# Reading an antibody interface on a DNA-packaging protein

The binder covers a mostly helical surface, where acidic side chains lie among nonpolar and aromatic ones, on a DNA-packaging protein from the Terrabacteria group.

Target sequence: MLESVKKALRISNNVFDDEVQGLIDAAKMDLEQSGVDPEVINEDDPLIKRAVTVYCKAEFGYDNPDAGRFRDSYESLKNHLSLAGDYHASVE

Starting antibody Fv: VH: EVQLVQSGAEVKKPGSSVKVSCKASGGSLKRIPISWVRQAPGQGLEWMGVIFPRSGIKNYAQKFQGRVTITADESTSTAYMELSSLRSEDTAVYYCARLDGFSWGLASWGQGTLVTVSS VL: NFMLTQPHSVSESPGKTVTISCTRSSGDIGIRRVQWYQQRPGSAPTTVIYENKKRPSGVPDRFSGSIDSSSNSASLTISGLKTEDEADYYCQSSFFLHSNQVFGGGTKLTVL

Structure prediction before any mutation:
Amino acid sequence: MLESVKKALRISNNVFDDEVQGLIDAAKMDLEQSGVDPEVINEDDPLIKRAVTVYCKAEFGYDNPDAGRFRDSYESLKNHLSLAGDYHASVE
Amino acid sequence: EVQLVQSGAEVKKPGSSVKVSCKASGGSLKRIPISWVRQAPGQGLEWMGVIFPRSGIKNYAQKFQGRVTITADESTSTAYMELSSLRSEDTAVYYCARLDGFSWGLASWGQGTLVTVSS
Amino acid sequence: NFMLTQPHSVSESPGKTVTISCTRSSGDIGIRRVQWYQQRPGSAPTTVIYENKKRPSGVPDRFSGSIDSSSNSASLTISGLKTEDEADYYCQSSFFLHSNQVFGGGTKLTVL
Repeated sequence: MLESVKKALRISNNVFDDEVQGLIDAAKMDLEQSGVDPEVINEDDPLIKRAVTVYCKAEFGYDNPDAGRFRDSYESLKNHLSLAGDYHASVE
Repeated sequence: EVQLVQSGAEVKKPGSSVKVSCKASGGSLKRIPISWVRQAPGQGLEWMGVIFPRSGIKNYAQKFQGRVTITADESTSTAYMELSSLRSEDTAVYYCARLDGFSWGLASWGQGTLVTVSS
Repeated sequence: NFMLTQPHSVSESPGKTVTISCTRSSGDIGIRRVQWYQQRPGSAPTTVIYENKKRPSGVPDRFSGSIDSSSNSASLTISGLKTEDEADYYCQSSFFLHSNQVFGGGTKLTVL
């Protein structure tokens, strides 16, 4: 996950690895809190990877003029995943 | 929803170490980042550091770098903060709190642990 | 690094409105989300505002938050003040590393 997200952020060195990994962890936690099944978050699922990547695009750095668009896209993906049957966590 | 329960108050001598525990209930600590914050008597809140148990990433405030160690034991759902080389200025209430992944705020706070450092 | 500056104390009468400011010393206040915590004596802090203006479940709608880019500050506004609102209030934000938390110095609210 880290290397694919770094590629999407156009980062070619290791200077920001701890920050990017922290963002990845935060995105996964936010998906779980929204009702996405933790078991699918630990997989290399294309929609999970996209949601996490878009989250990181929104949050990384200070001067991202597209941050608002990425936040809107993330919220849309999160809402879809939290309601989709293959991703929805069982209520227990 | 997640509740954090901390270990009891401690009295320590200067130069010693203290290890405060923070046990999560109602959820798995494995996926819950835990921040540690302290508050000296009559003072404000001071951030000490955080652990992300999922990846093992830790980040410490510069003031505590070299004296603080934050760990997590997923089998017992318990996070730990250890502060070494204690001084009287380290007398404070120590809190653990859950870091929220979207707001980056502290959502659920433990009850606090008073650590008194006196000779 | 940056600081969040709050007034040391504010006071107002029951039923009135108070605003507590939180001014960021460097960097745009709007870049990172701001939280507000209430702390009563002998208790752990509790969240009253998160993500600049959102209220957790159970927090009355008389608590509100706002951001002002021109003064580079966040504000907590409490309307219809009650004696139970008497507490310390802290703002909080993060810096370049999201995990690196910064608290304001705290504001003691007295309800006279």

None of these binders was made or assayed; structures and outcomes alike are computed.

Binder residues are marked HC (heavy chain) or LC (light chain), and unmarked residues belong to the target. Numbering is sequential along each chain. Each variant is built on and compared with the template, the best design so far.

## LC H98V

What happens when valine replaces this CDR-L3 histidine?

Prediction: Computed affinity holds steady, and the starting design remains the template. Histidine hydrogen-bonds to target E19 and E59 and rests against L23, while valine only grazes L23 and E59. Those hydrogen bonds appear to add little net benefit.

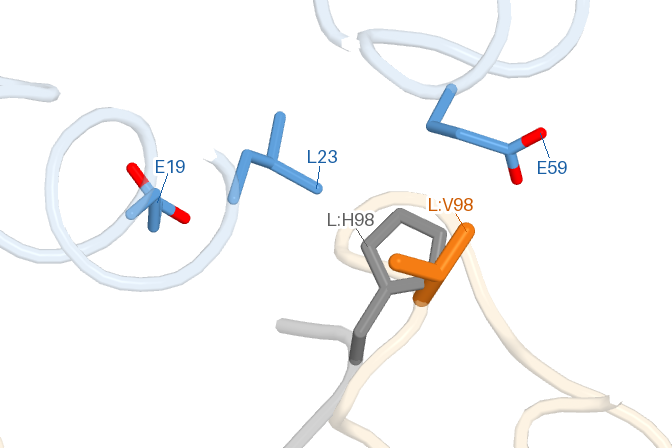
LC H98V near target E19, L23 and E59, with the old side chain gray, the new one orange and target residues blue. Dashes in these pictures mark polar contacts in a single prediction; a bond that most other predictions lack is treated as absent in the text.

## LC F96L/H98N

How does CDR-L3 respond to leucine and asparagine together?

Prediction: Modelled affinity falls, and the pair is dropped. In the template, LC F96 lies against target F16 and Y62. Losing that aromatic packing may matter, but the variant cannot be placed reliably, so its contacts are unknown.

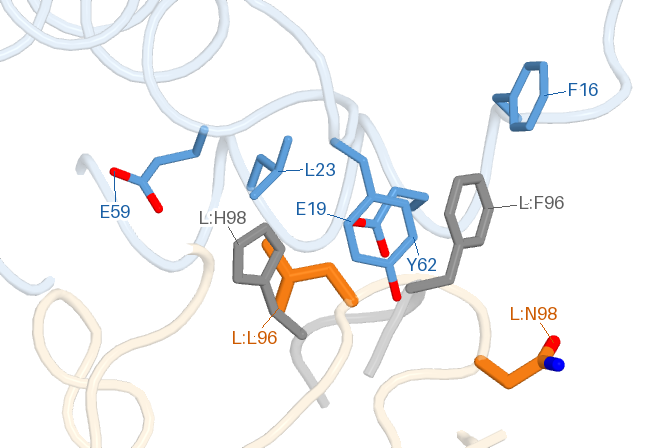
LC F96L/H98N laid onto the template's pose, near target F16, E19, L23, E59 and Y62.

## HC I57V

What does trimming one carbon from this CDR-H2 side chain do?

Prediction: The change is predicted to boost binding greatly, and it enters the template. Valine touches target D18 and Q21 just as isoleucine does, so local contacts do not explain the gain. Elsewhere, LC R32 gains a salt bridge to E59 and LC I31 a backbone hydrogen bond to R71, while some packing is lost.

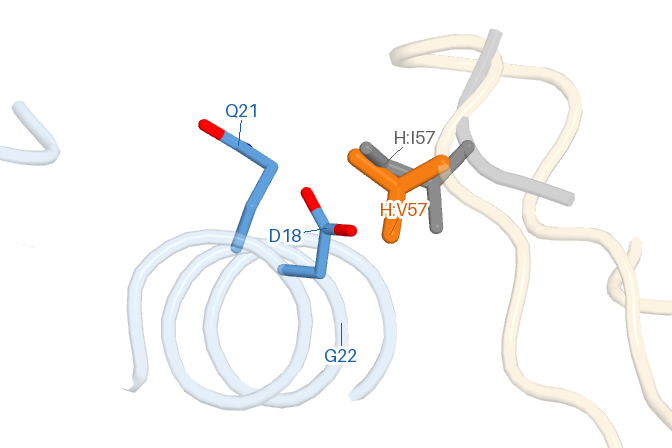
HC I57V beside target D18, Q21 and G22.

## HC F52G

What follows when glycine replaces this CDR-H2 phenylalanine?

Prediction: Expected affinity falls sharply, so phenylalanine stays. Its ring lies over target G22 and D25, where the absence of a side chain on G22 probably lets it approach the helix closely. Glycine cannot fill that space, and the variant has no dependable binding arrangement.

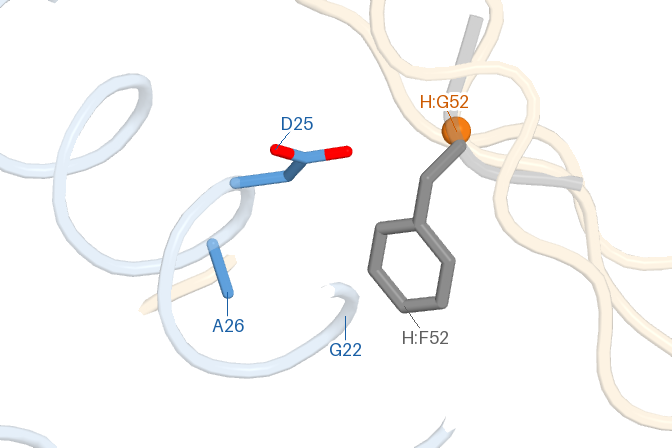
HC F52G laid onto the template's pose, by target G22, D25 and A26.

## LC R33K

How does lysine compare with arginine here in CDR-L1?

Prediction: Lysine is predicted to destabilize the complex severely and is not kept. Arginine forms a salt bridge with target E59 despite the nearby positive R71, whereas lysine holds no lasting contact. LC R32 also loses its bonds to E59. Charge alone seems insufficient without arginine's reach and broad hydrogen-bonding tip.

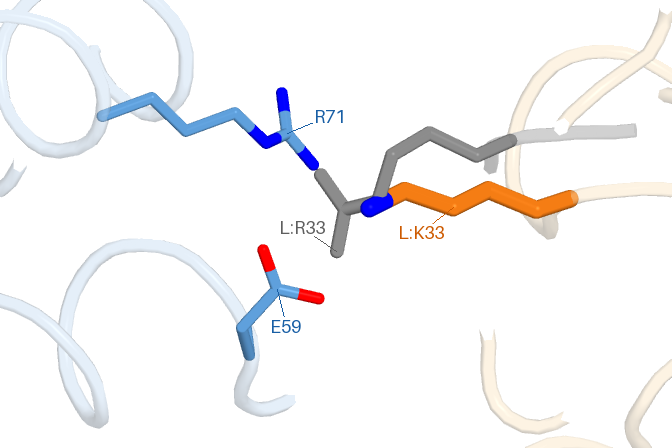
LC R33K with target E59 and R71.

## HC R98E with LC I31P

What comes of a charge reversal in CDR-H3 plus a proline in CDR-L1?

Prediction: Together they are expected to diminish binding, so the template stands. HC 98 only skims the target with either side chain. Proline at LC 31 keeps the backbone hydrogen bond to R71 but loses isoleucine's packing against D63. That loss, or extra negative charge facing an acidic target, could be responsible.

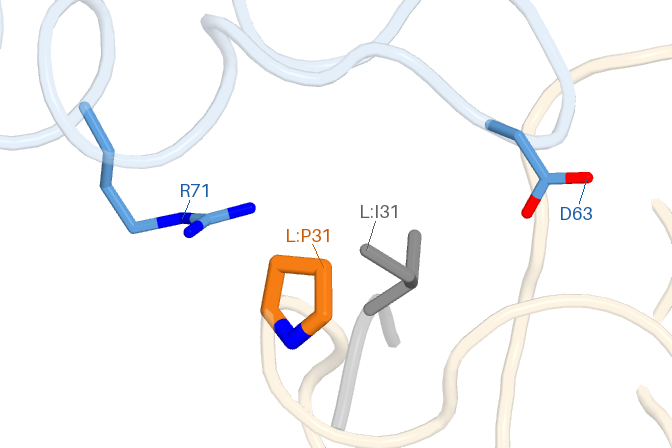
LC I31P with target D63 and R71.

## HC L99G with LC L97G

What if a leucine in each CDR3 becomes glycine?

Prediction: Computed affinity declines, and both leucines stay. HC 99 scarcely reaches target M29 either way, while LC 97 gives up its packing against F16. HC W104 switches its hydrogen bond from Y55 to E59. The glycines may loosen the loops, though neither is assessed alone.

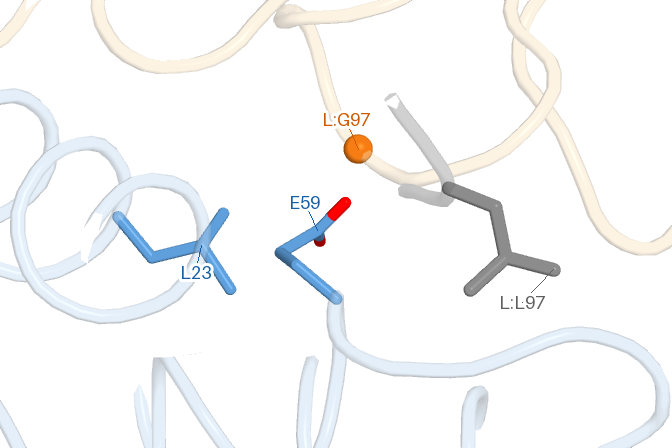
LC L97G near target L23 and E59, with the old binder laid onto the new pose.

## HC F102N with LC F96D

How do polar side chains fare in place of these phenylalanines?

Prediction: The pair destabilizes the modelled complex and is set aside. At HC 102, packing against target D30, Y74 and E75 gives way to a hydrogen bond with D30. At LC 96, aspartate loses the ring's spread over F16, F60, G61 and Y62 and brushes acidic E19. Lost nonpolar contact at either site is a plausible cause.

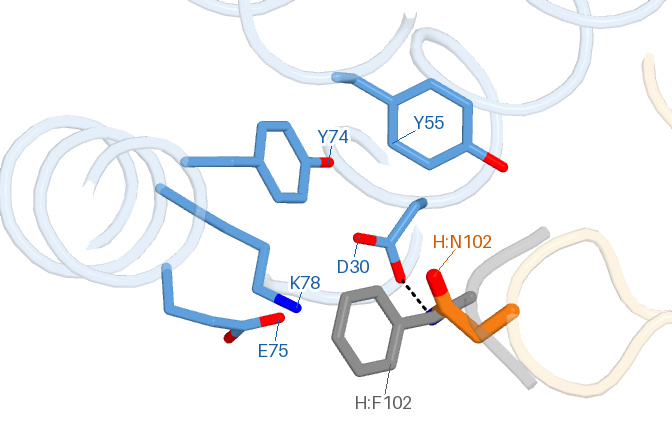
HC F102N among target D30, Y55, Y74, E75 and K78.

## HC G101P

What does proline do in place of this CDR-H3 glycine?

Prediction: Modelled affinity rises, and proline joins the template. The backbone hydrogen bond to target Y55 survives, and the ring adds packing against A26, M29, D30 and Q33. Neighbouring HC D100 gains a hydrogen bond to Q33. Proline probably fills vacant space and may also stiffen the loop.

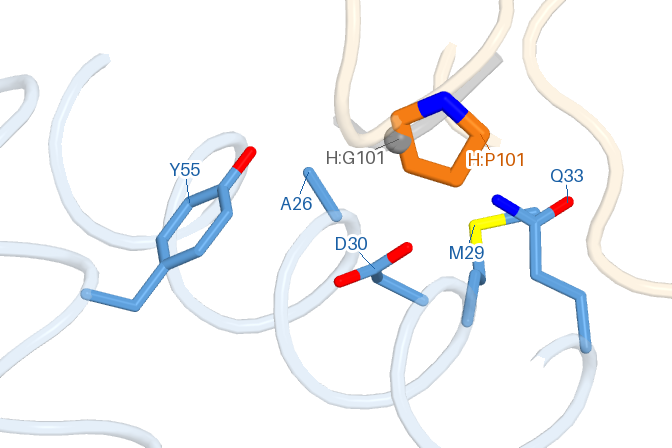
HC G101P with target A26, M29, D30, Q33 and Y55.

## HC S55K with LC R33K

What is the effect of lysine at both positions?

Prediction: Computed affinity drops steeply, and neither change is kept. Lysine at HC 55 still meets target Q21 but lacks serine's hydrogen bonds to D25. LC 33 again loses its salt bridge to E59. Since LC R33K alone is very costly in an earlier template, the share due to HC S55K is unclear.

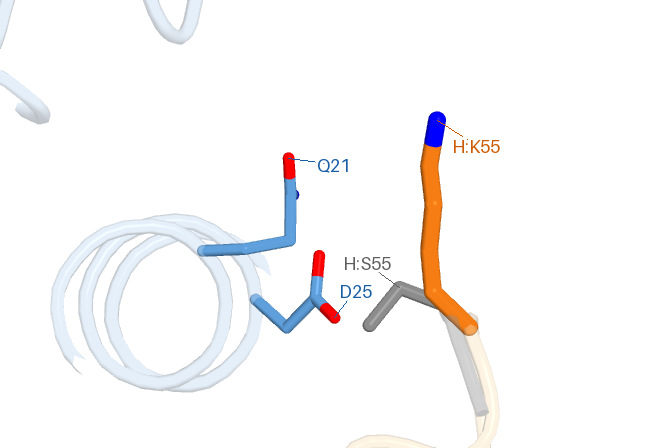
HC S55K beside target Q21 and D25.

## LC L97I

Does moving the branch point of this side chain matter?

Prediction: Expected binding is about the same, and leucine stays. Isoleucine retains contact with target F16 but not with F60 or G61, suggesting that those outer contacts contribute little.

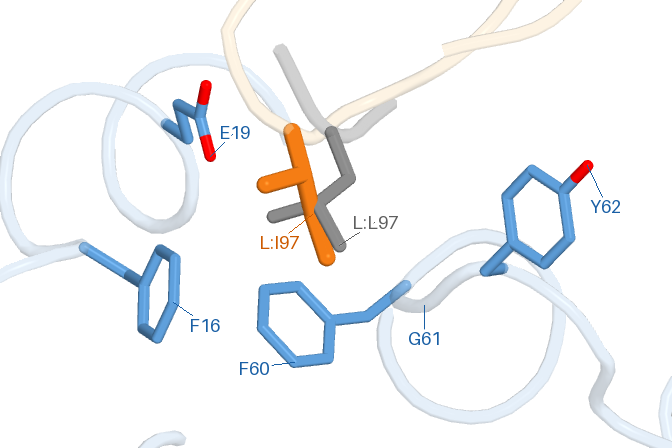
LC L97I near target F16, E19, F60, G61 and Y62.

## HC R31K with LC R32K

What happens when an arginine in each CDR1 becomes lysine?

Prediction: Modelled affinity hardly moves, leaving the template as it is. HC 31 loses its salt bridge to target E32. LC 32 loses its own to E59 but still hydrogen-bonds to the backbone of E59 and G61. These arginines seem more replaceable than LC R33.

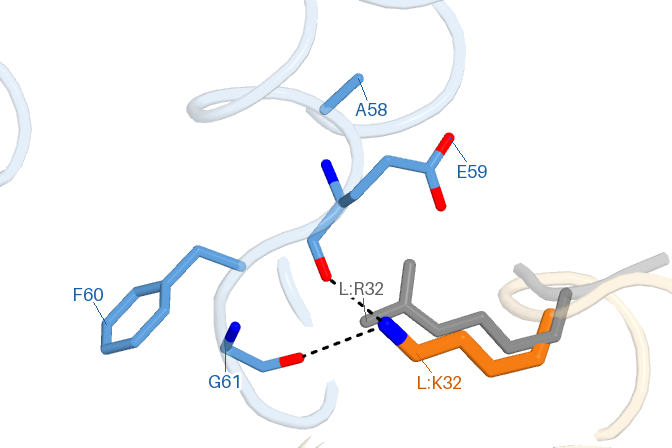
LC R32K beside target A58, E59, F60 and G61.

## HC P33I

How does isoleucine compare with this CDR-H1 proline?

Prediction: It is predicted to stabilize the complex and is carried forward. Proline contacts target M29, while isoleucine reaches A26 as well. The branched side chain appears to cover this nonpolar helix face more fully.

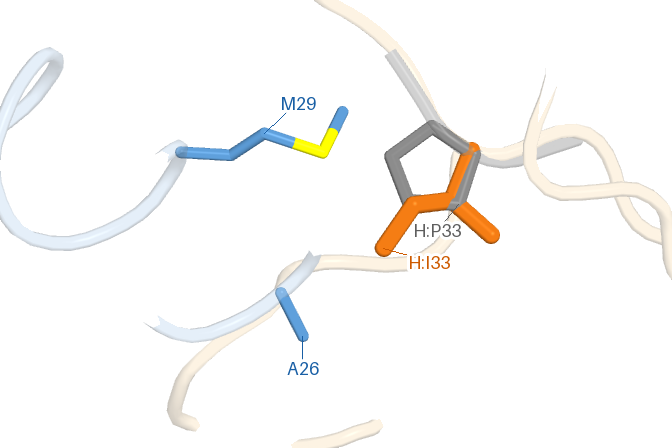
HC P33I with target A26 and M29.

## LC F95G

What does removing this CDR-L3 ring do?

Prediction: Computed binding is essentially unchanged, and the template is retained. Although LC F95 touches target Y62 in the starting design, it has no persistent contact in the current template. Glycine has none either, so there is apparently little to lose.

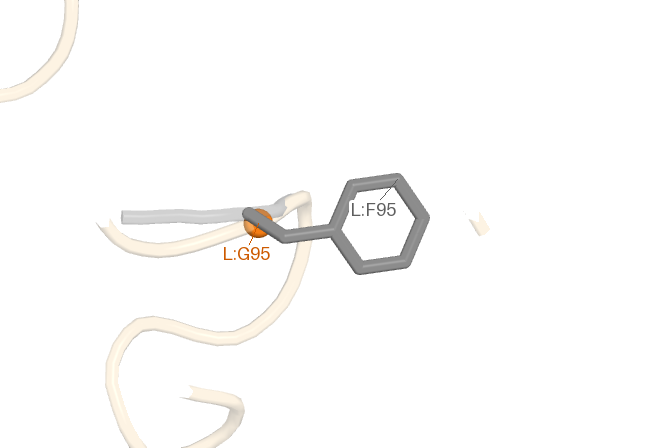
LC F95G, with no target residue close enough to draw.

## HC S55D

How does aspartate fare in place of this serine?

Prediction: It is expected to diminish binding greatly, so serine stays. Serine hydrogen-bonds to target D25 through both side chain and backbone. Aspartate bonds to Q21 instead and sets a negative charge beside D25, probably repelling it. Nearby HC I33, HC F52 and HC R54 all lose some packing.

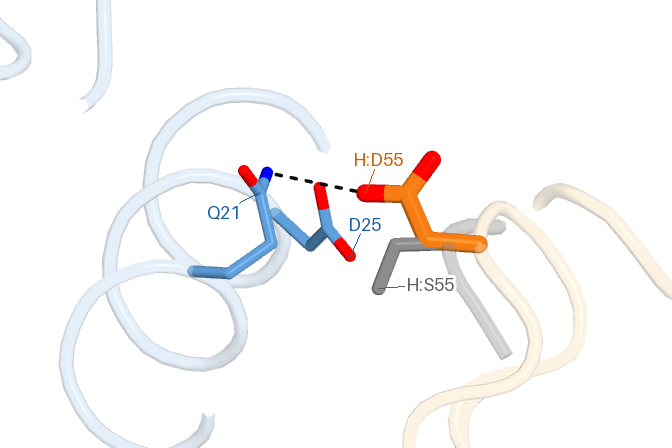
HC S55D with target Q21 and D25.

## HC F102R

What if arginine takes this CDR-H3 position?

Prediction: Modelled affinity stays level, and the change is not adopted. Arginine gives up the ring's contacts with target D30, R71, Y74 and E75 and sits near positive K78. New packing of HC I32 and HC R98 against M29 may compensate, though the contacts do not clearly explain the tolerance.

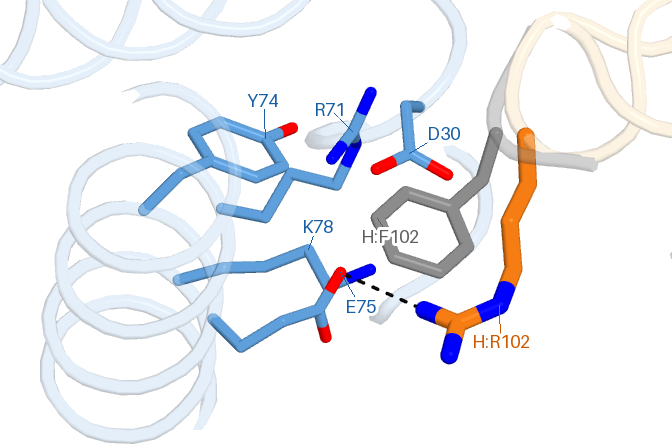
HC F102R among target D30, R71, Y74, E75 and K78.

## HC I33L/D100N

What comes of pairing these conservative changes?

Prediction: Expected affinity is much the same, so the template stands. Leucine keeps the contact with target M29 but loses A26, and asparagine lacks aspartate's hydrogen bond to Q33. Neither lost contact seems essential in this combination.

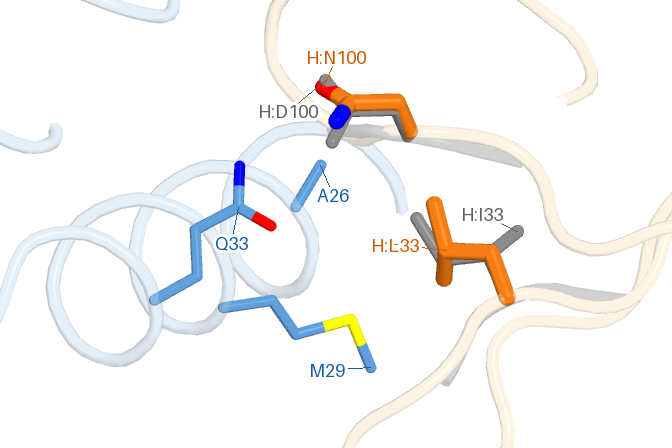
HC I33L/D100N near target A26, M29 and Q33.

## HC F102M with LC H98L

How do methionine in CDR-H3 and leucine in CDR-L3 fare together?

Prediction: Computed affinity rises, and this variant becomes the template. Methionine keeps target D30 and Y74 and trades R71 and E75 for Y55. Leucine settles against E59, which histidine only grazes in the preceding template. HC I32 and HC R98 gain contact with M29, although HC D100 and HC W104 lose hydrogen bonds. Improved nonpolar fit is plausible, but neither change can take the credit alone.

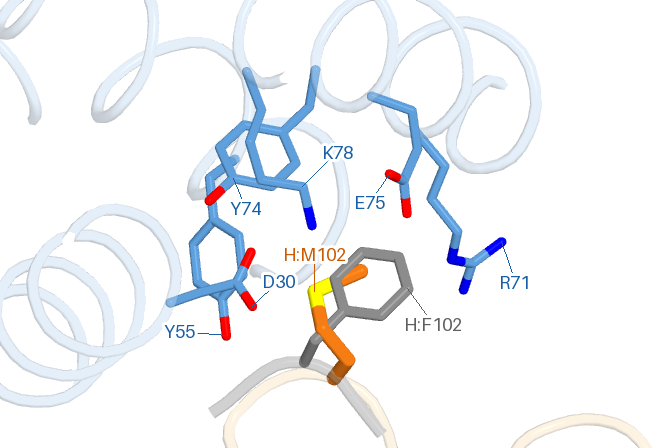
HC F102M among target D30, Y55, R71, Y74, E75 and K78.

## The resulting design

The best design overall carries HC P33I/I57V/G101P/F102M and LC H98L. It is predicted to bind far better than the starting design, and its interface is modelled with confidence.

Final sequence: VH: EVQLVQSGAEVKKPGSSVKVSCKASGGSLKRIIISWVRQAPGQGLEWMGVIFPRSGVKNYAQKFQGRVTITADESTSTAYMELSSLRSEDTAVYYCARLDPMSWGLASWGQGTLVTVSS VL: NFMLTQPHSVSESPGKTVTISCTRSSGDIGIRRVQWYQQRPGSAPTTVIYENKKRPSGVPDRFSGSIDSSSNSASLTISGLKTEDEADYYCQSSFFLLSNQVFGGGTKLTVL

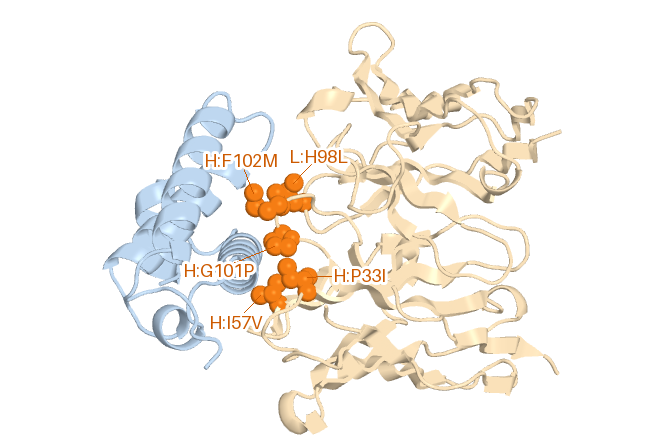
The whole final complex, with the target pale blue, the binder pale orange and side chains that differ from the start as orange spheres.

## What this target wants from a binder

The predictions favor close packing along the target's helical stretch from D18 to Q33: valine at HC 57, an aromatic ring at HC 52 over G22, and a branched nonpolar residue at HC 33 with proline at HC 101 around A26 and M29. HC W104 also covers L23 and A26, though no variant changes it.

The favored polar partners are serine at HC 55, hydrogen-bonded to D25, and arginine at LC 33, paired with E59. Methionine at HC 102 and leucine at LC 98 are favored together, although each site tolerates another side chain. Bulky nonpolar residues at LC 96 and LC 97 seem worth keeping, with the caution that the losses there come from paired changes.

Above all, the predictions argue against placing an acid at HC 55 beside D25, stripping the ring from HC 52, or substituting lysine at LC 33.